# Substitutions in a nanobody designed against a DUF4325 domain-containing protein

The target, a DUF4325 domain-containing protein from Gammaproteobacteria: MTKKVVNIDLKKLTGRVFVGRSNGQAARKHFKLDQYSPKENILVFLVPNDTISINSSFFLGLFGRDVQNIGDFKKFFNYVDISKVDERFKEQLQVAVKRSLGSSNYGL

The starting nanobody, numbered sequentially along its chain: EVQLVESGGGLVQAGDSLRLSCTASGRTSSSNNIAWFRQAPGKEREFVSVIYRFIDEGDYADSVRGRFSISADSAKNTVYLQMNSLKPEDTAVYYCAVLGLNSDGEVTDLSAYDHWGQGTQVTVSS

Backbone model:
């Protein structure tokens, strides 16, 4: 049983500054992410190499629903694969997910 | 120091169409979203439409969905609001505004917007 790989490629967008929750939510609608599920899909997140910035509000506007529905850091990143994202952005995206999940009693 | 200038307002009859323009000077980024709001006499300023320029897609208040269409021309740094099937209830001063890049507010929230135009009057007679 093989999951379908889907590229979520920000190169298809016109800007290179990816900031703000409303822009992330609009991007979610644009890429029609609600049609995918962790059981059937892997979403490969691609950020163009000429990207000026990407912030946690944009990322969580785009994927925050999946973060909450999956509820687990490792399982989320198995679903949304950021392995091809430039290292200069990866840590920020990982911190964003940890913070989004960090309402648990474990603390941070 | 962003300046927004609306144009294209006027007096029309119910059922007519009208196209508003919002031209920005000093604008910097396709990540800045542009919205239209309107204010009828004696009413609060209300959301009409927003364009998400980085994906070239719009969203609309329910009262105008299906009748109004928002678009952008990046070469002219201009956003358009095409208003079809106009009703007397659409009579208002129409304002364009720039959404703040770091705002966590809803696109319908007036406080989310950093810069506003002076407005253009649209009057729809029955």
């Amino acid at each position: 049983m093989t999951k379908k790989v889907v590229n979520i490629d920000l190169k298809k967008l016109t800007g290179r500054v990816f900031v703000g929750r409303s822009n992330g939510q609009a991007a979610r609608k644009h890429f029609k992410l609600d049609q995918y599920s962790p059981k059937e899909n892997i979403l490969v997140f691609l950020v163009p190499n000429d990207t000026i910035s990407i912030n946690s509000s944009f990322f969580l506007g785009l994927f925050g629903r999946d973060v909450q529905n999956i509820g687990d850091f490792k399982k989320f990143f198995n679903y949304v694969d950021i392995s091809k994202v430039d290292e200069r952005f990866k840590e920020q995206l990982q911190v964003a997910v940890k913070r989004s999940l960090g309402s648990s009693n474990y603390g941070l | 120091e962003v300046q927004l200038v609306e144009s294209g307002g006027g007096l029309v009859q119910a059922g007519d169409s009208l196209r508003l323009s919002c031209t920005a000077s000093g604008r910097t980024s396709s990540s800045n979203n542009i919205a239209w709001f309107r204010q009828a006499p004696g009413k609060e300023r209300e959301f009409v439409s927003v364009i998400y320029r980085f994906i070239d897609e719009g969203d609309y208040a329910d009262s105008v969905r299906g009748r109004f269409s928002i678009s952008a021309d990046s070469a002219k740094n201009t956003v358009y609001l095409q208003m079809n099937s106009l009703k007397p209830e659409d009579t208002a001063v129409y304002y364009c505004a720039v959404l703040g890049l770091n705002s966590d507010g809803e696109v319908t929230d007036l406080s989310a917007y950093d810069h506003w135009g002076q407005g253009t009057q649209v009057t729809v007679s029955s």

All structures and effects on binding described here are computed predictions, not measurements.

## Asparagine 33 to arginine, asparagine 102 to serine, aspartate 104 to glutamine

The starting nanobody is the initial reference. Its CDR1 residue Asn33 hydrogen-bonds to target Asn23, while in CDR3 Asn102 has no lasting contact and Asp104 forms a salt bridge with target Arg21. The design ranks far worse and is discarded. No reliable binding geometry emerges. Arginine may be too long for the hydrogen bond, and glutamine lacks the charge for the bridge, but their effects cannot be separated.

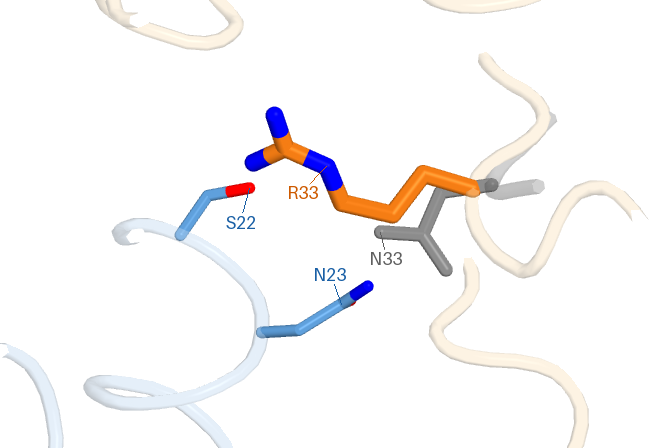
Asparagine 33 to arginine near target Ser22 and Asn23, overlaid on the reference pose, with the old side chain gray, the new one orange and target residues blue. Each close-up shows one of several predicted models, with close polar atoms joined by dashes; the text follows the consensus of the predictions, so the two can differ.

## Isoleucine 55 to lysine

Ile55, in CDR2, rests against target Leu13, Ala26 and His30. Lysine is predicted to be very harmful, so isoleucine stays. The model cannot place this binder with confidence, probably because a charged group is costly to bury against a largely nonpolar patch.

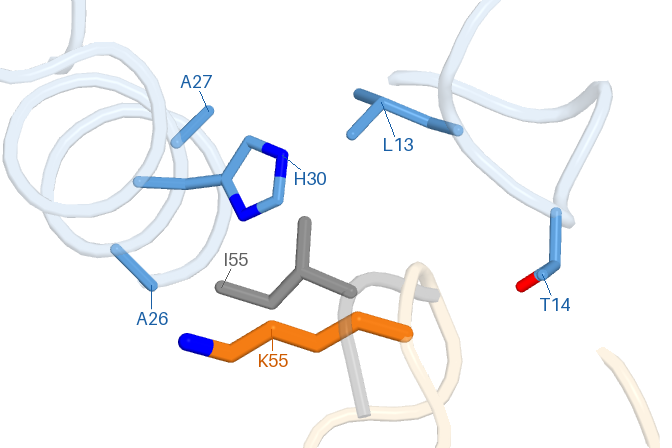
Isoleucine 55 to lysine, with target Leu13, Thr14, Ala26, Ala27 and His30.

## Aspartate 104 to tyrosine, valine 107 to leucine

In CDR3, Asp104 pairs with target Arg21 and Val107 grazes target Ser22. The substitutions are predicted to be harmless but bring no gain, and the reference stands. Tyr104 lies against the arginine, Leu107 makes no persistent contact, and binder residues 101 and 102 gain backbone hydrogen bonds to Arg21. These contacts may compensate for the lost salt bridge.

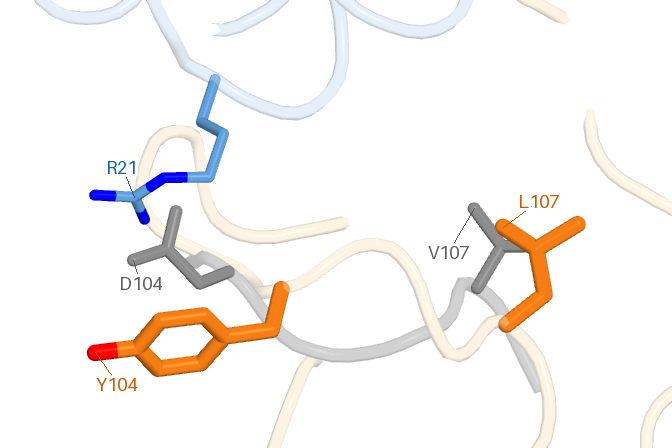
Aspartate 104 to tyrosine and valine 107 to leucine, with target Arg21 and the old binder overlaid on the new pose.

## Isoleucine 55 to leucine, leucine 101 to histidine

Ile55 covers target Leu13, Ala26 and His30, and Leu101 in CDR3 touches target Val19. This design is predicted to bind better and becomes the reference. Both new side chains keep their predecessors' partners. Elsewhere, Glu106 gains a salt bridge with target Arg21 and the Arg53 backbone bonds to target Thr14, while Ser31 loses its bond to the backbone of target Val17. A subtly improved fit seems likely, though neither substitution can be credited alone.

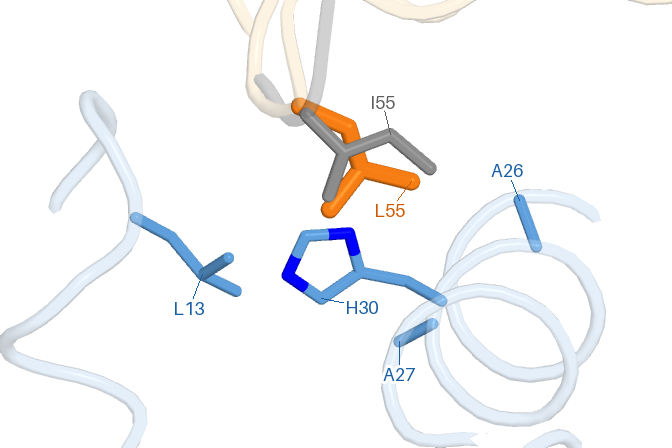
Isoleucine 55 to leucine, with target Leu13, Ala26, Ala27 and His30.

## Serine 31 to threonine

Ser31, in CDR1, hydrogen-bonds through its backbone to target Asn23. Threonine is predicted to destabilize the complex and is not retained. It contacts target Val17, and Phe54 gains a backbone bond to target Gly15, but the Asn23 bond disappears, as do the links from the Asp104 backbone and Glu106 to target Arg21. The extra methyl group may shift the binder enough to loosen CDR3.

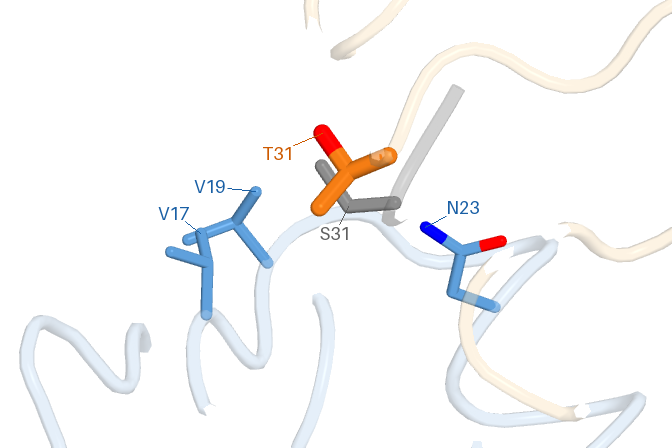
Serine 31 to threonine, with target Val17, Val19 and Asn23.

## Phenylalanine 54 to asparagine, leucine 55 to tyrosine, leucine 99 to tyrosine

Phe54, in CDR2, nestles among target Leu13, Phe18, Asn23, Ala27 and Phe58, and its backbone bonds to target Thr14. Leu55 covers the adjoining patch, and Leu99 in CDR3 skims target Ser22. The design is predicted to bind far worse and is dropped. Its placement is uncertain. Replacing a well-enclosed ring with a small polar amide is a plausible cause, although either tyrosine could contribute.

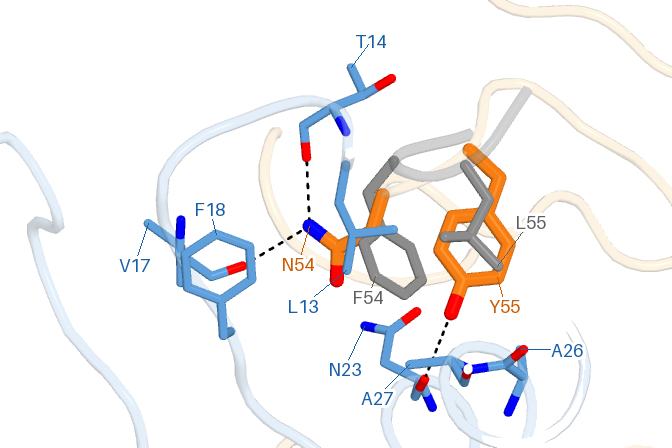
Phenylalanine 54 to asparagine and leucine 55 to tyrosine, with target Leu13, Thr14, Val17, Phe18, Asn23, Ala26 and Ala27.

## Serine 31 to valine, tyrosine 52 to tryptophan

The Ser31 backbone bonds to target Asn23, and Tyr52 in CDR2 leans on target Ala26. Together the substitutions rank far worse, leaving the reference unchanged. No dependable complex is modelled. Both add bulk near the same target helix, and either might crowd it.

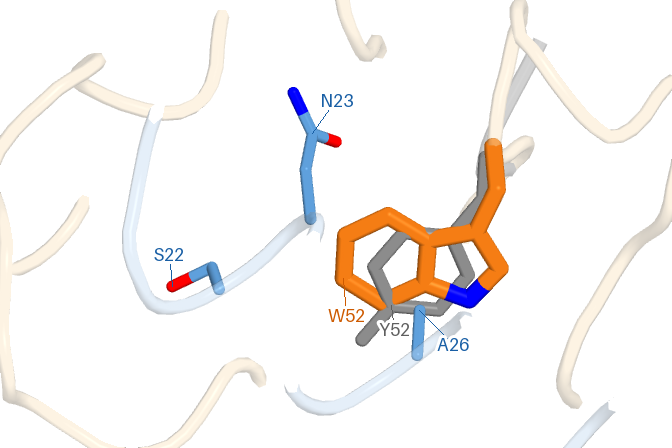
Tyrosine 52 to tryptophan, with target Ser22, Asn23 and Ala26.

## Serine 31 to proline, phenylalanine 54 to histidine, leucine 55 to tyrosine

Ser31 bonds to target Asn23, while Phe54 and Leu55 cover the nonpolar surface around target Leu13. This combination is predicted to destabilize the complex severely and is set aside. The binder finds no well-defined position. Proline restricts the backbone, histidine is more polar than phenylalanine, and tyrosine is larger than leucine, so each could be responsible.

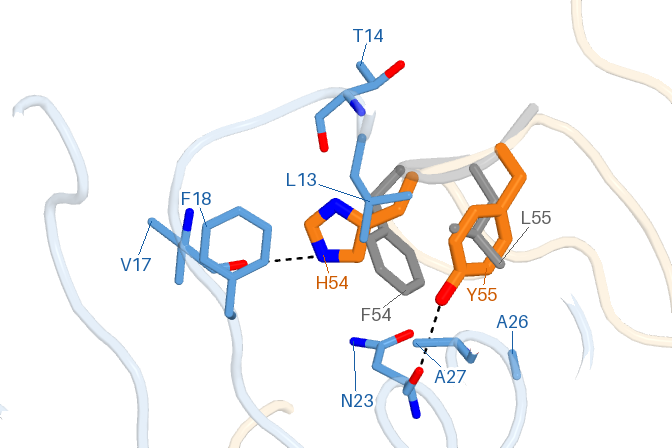
Phenylalanine 54 to histidine and leucine 55 to tyrosine, with target Leu13, Thr14, Val17, Phe18, Asn23, Ala26 and Ala27.

## Serine 31 to isoleucine, glutamate 106 to asparagine

Ser31 supplies its backbone bond to target Asn23, and Glu106 in CDR3 pairs with target Arg21. The pair is predicted to be very harmful and is not adopted. With no trustworthy geometry to inspect, branching at position 31 and loss of the charge at 106 both remain possible explanations.

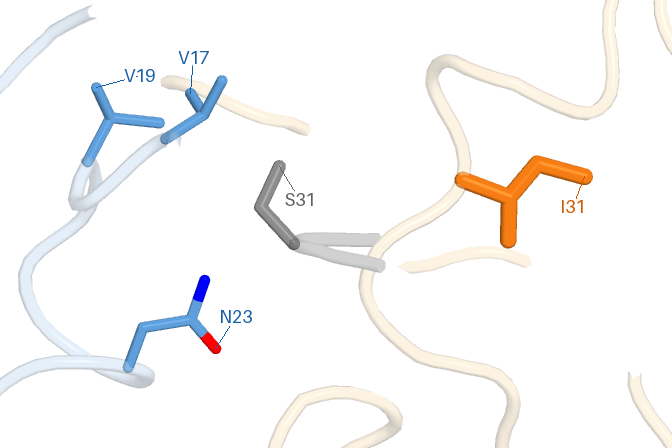
Serine 31 to isoleucine, overlaid on the reference pose, with target Val17, Val19 and Asn23.

## Tyrosine 52 to phenylalanine, phenylalanine 54 to tryptophan

Tyr52 touches target Ala26, and Phe54 fills the pocket lined by target Leu13, Phe18 and Phe58. The design ranks far below the reference, which is kept. Its docking is unresolved. Tryptophan may be too large for the pocket, although this design does not separate that from the loss of the hydroxyl at 52.

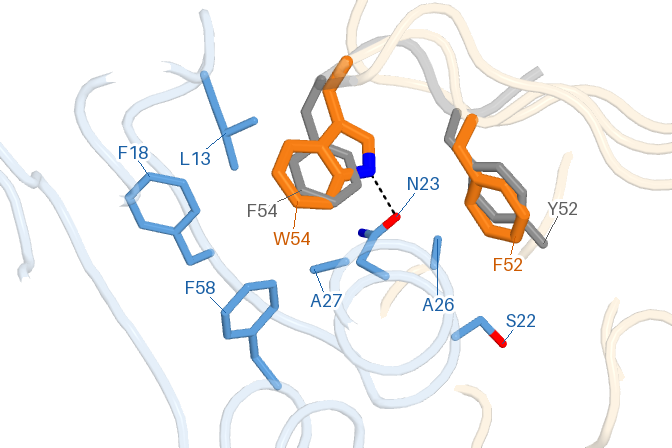
Phenylalanine 54 to tryptophan and tyrosine 52 to phenylalanine, with target Leu13, Phe18, Ser22, Asn23, Ala26, Ala27 and Phe58.

## Serine 31 to valine

Here Ser31, with its backbone bond to target Asn23, is replaced alone. The design is predicted to bind far worse, and serine remains. No credible pose results, so valine could by itself account for the earlier outcome with Trp52. Valine branches as threonine does but lacks its hydroxyl, suggesting that this site dislikes branching, especially when wholly nonpolar.

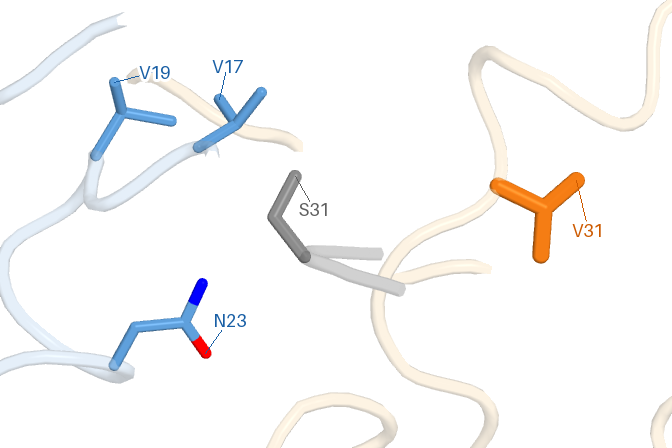
Serine 31 to valine, overlaid on the reference pose, with target Val17, Val19 and Asn23.

## Tyrosine 52 to lysine

The Tyr52 ring lies against target Ala26. Lysine is predicted to destabilize the complex greatly and is rejected. The model settles on no clear arrangement, perhaps because a flexible, charged chain cannot replace a flat surface against the helix.

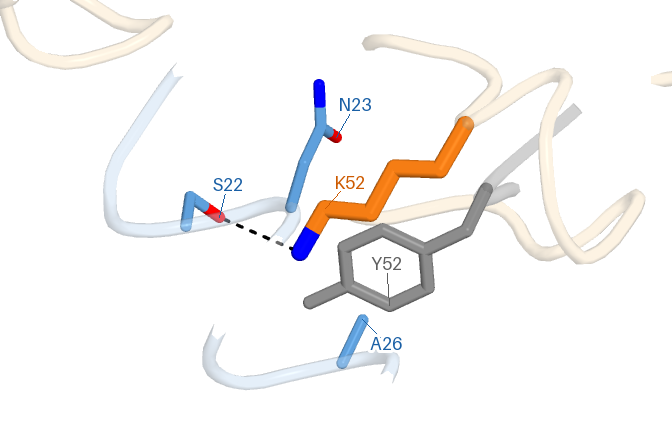
Tyrosine 52 to lysine, with target Ser22, Asn23 and Ala26.

## Serine 30 to valine, glutamate 57 to serine, aspartate 104 to lysine

Ser30 in CDR1 brushes target Gly15, Glu57 in CDR2 rests on and hydrogen-bonds to target His30, and the Asp104 backbone bonds to target Arg21. The design ranks far worse and goes no further. Its binding mode is indeterminate. Serine may be too short to reach the histidine, and lysine may repel the arginine, but neither effect is isolated.

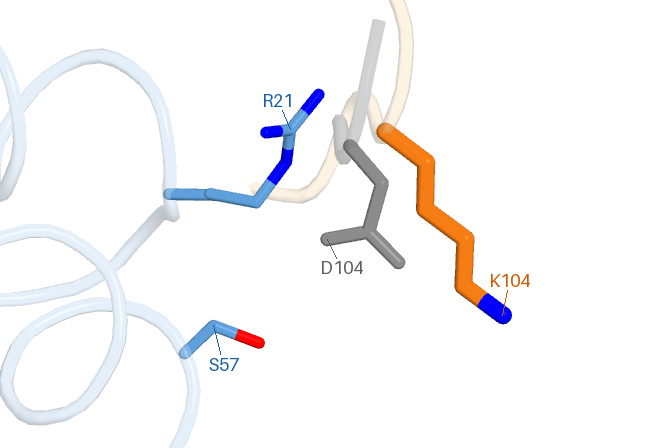
Aspartate 104 to lysine, overlaid on the reference pose, with target Arg21 and Ser57.

## Leucine 99 to lysine

Leu99 makes only glancing contact with target Ser22. Lysine is predicted to stabilize the complex, and this design becomes the reference. Lys99 has no consistent target contact, but the Gly105 backbone gains a hydrogen bond to Ser22, while Phe54 loses a backbone bond to target Thr14. The benefit may be indirect, arising from how CDR3 sits.

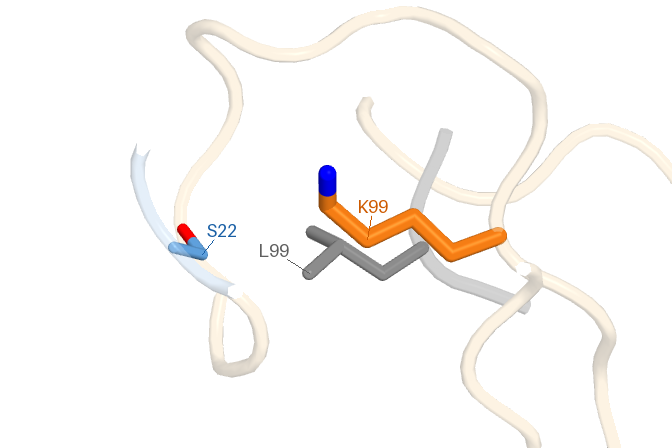
Leucine 99 to lysine, with target Ser22.

## Asparagine 33 to tyrosine

Asn33 hydrogen-bonds to target Asn23. Tyrosine is predicted to be very harmful, so the reference keeps asparagine. As in the design containing Arg33, the binder cannot be reliably positioned, which suggests that only a compact side chain fits here.

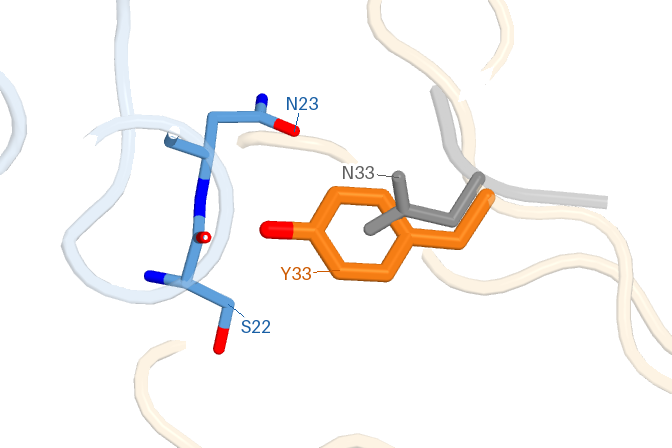
Asparagine 33 to tyrosine, with target Ser22 and Asn23.

## Leucine 55 to tryptophan, glutamate 57 to threonine

Leu55 contacts target Leu13, Ala26, Ala27 and His30, and Glu57 bonds to that same histidine. The design is predicted to bind far worse and is abandoned. No convincing interface forms. Tryptophan may overfill the patch and threonine may fall short of the histidine, in unknown proportions.

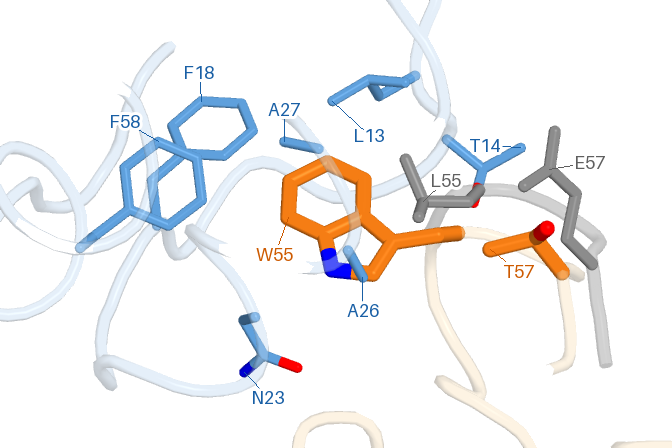
Leucine 55 to tryptophan and glutamate 57 to threonine, with target Leu13, Thr14, Phe18, Asn23, Ala26, Ala27 and Phe58.

## Leucine 55 to isoleucine, serine 103 to arginine, aspartate 104 to leucine

Leu55 occupies its patch beside target Ala27. In CDR3, Ser103 lightly touches target Gly20, Arg21 and Ser22, and the Asp104 backbone bonds to Arg21. The design ranks worse, and the reference holds. Ile55 keeps the other partners of leucine but misses Ala27, neither new CDR3 residue engages the target steadily, and Gly105 loses its bond to Ser22. Looser packing and a more positive loop near Arg21 could both contribute.

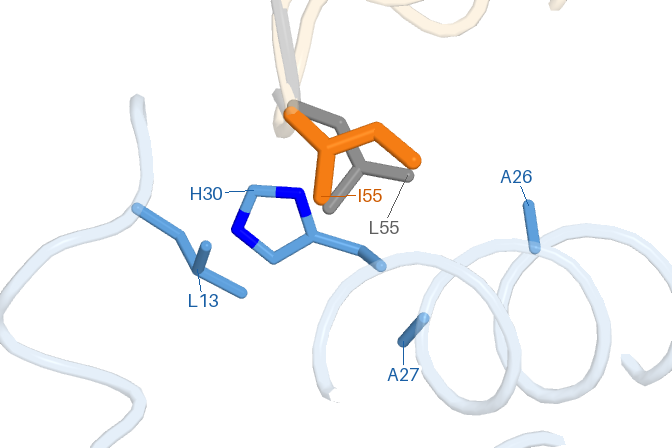
Leucine 55 to isoleucine, with target Leu13, Ala26, Ala27 and His30.

## Asparagine 32 to aspartate, tyrosine 52 to phenylalanine, aspartate 109 to glutamate

Asn32 in CDR1 and Asp109 in CDR3 make no sustained target contact, while Tyr52 rests on target Ala26. The combination is predicted to be helpful and becomes the reference. Phe52 keeps that contact, and Asp32 and Glu109 still do not engage the target. Phe54 regains its backbone bond to target Thr14, and Lys99 now hydrogen-bonds to target Ser22. No substitution can be credited individually, but the hydroxyl at 52 appears dispensable, pointing to Trp54 as the earlier difficulty.

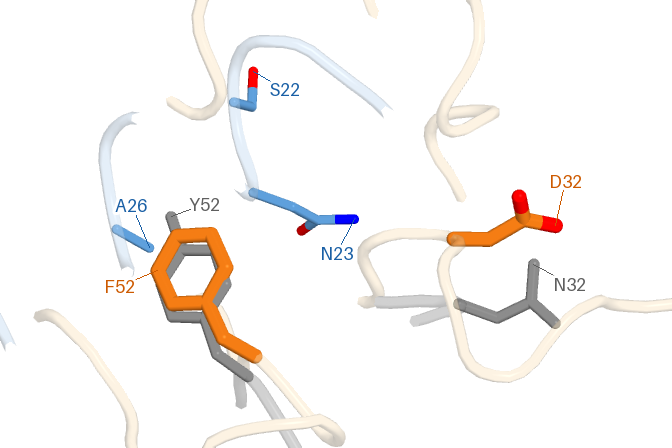
Tyrosine 52 to phenylalanine and asparagine 32 to aspartate, with target Ser22, Asn23 and Ala26.

## What the target favors in a binder

This last reference is the best design overall and ranks far better than the start, with a confidently modelled interface. It carries Asp32, Phe52, Leu55, Lys99, His101 and Glu109.

Its sequence: EVQLVESGGGLVQAGDSLRLSCTASGRTSSSDNIAWFRQAPGKEREFVSVIFRFLDEGDYADSVRGRFSISADSAKNTVYLQMNSLKPEDTAVYYCAVKGHNSDGEVTELSAYDHWGQGTQVTVSS

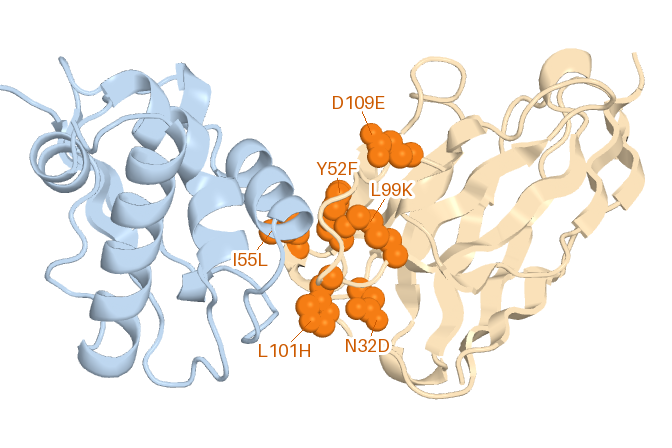
The final complex, with the target pale blue, the binder pale orange and side chains that differ from the start as orange spheres.

The predictions favor a closely fitted hydrophobic center in CDR2. Phe54 sits among target Leu13, Phe18, Asn23, Ala27 and Phe58, with backbone bonds to target Thr14 and Gly15. Beside it, position 55 suits a medium aliphatic residue, apparently leucine, and position 52 suits phenylalanine or tyrosine against target Ala26.

Around this center, they favor small polar residues, Ser31 and Asn33, facing target Asn23. Acidic side chains line the edges, with binder Glu57 meeting target His30, Asp59 meeting target Lys29 and Glu106 meeting target Arg21, although none is tested alone. In CDR3, His101 covers target Val19, while Lys99 and the Gly105 backbone bond to target Ser22.

The predictions most clearly disfavor lysine at 52 or 55, branching at 31 and a bulky ring at 33. On the weaker evidence of combined substitutions, they also argue against replacing Phe54, placing aromatic residues at 55, shortening Glu57 or bringing positive charge to positions 103 and 104 near target Arg21.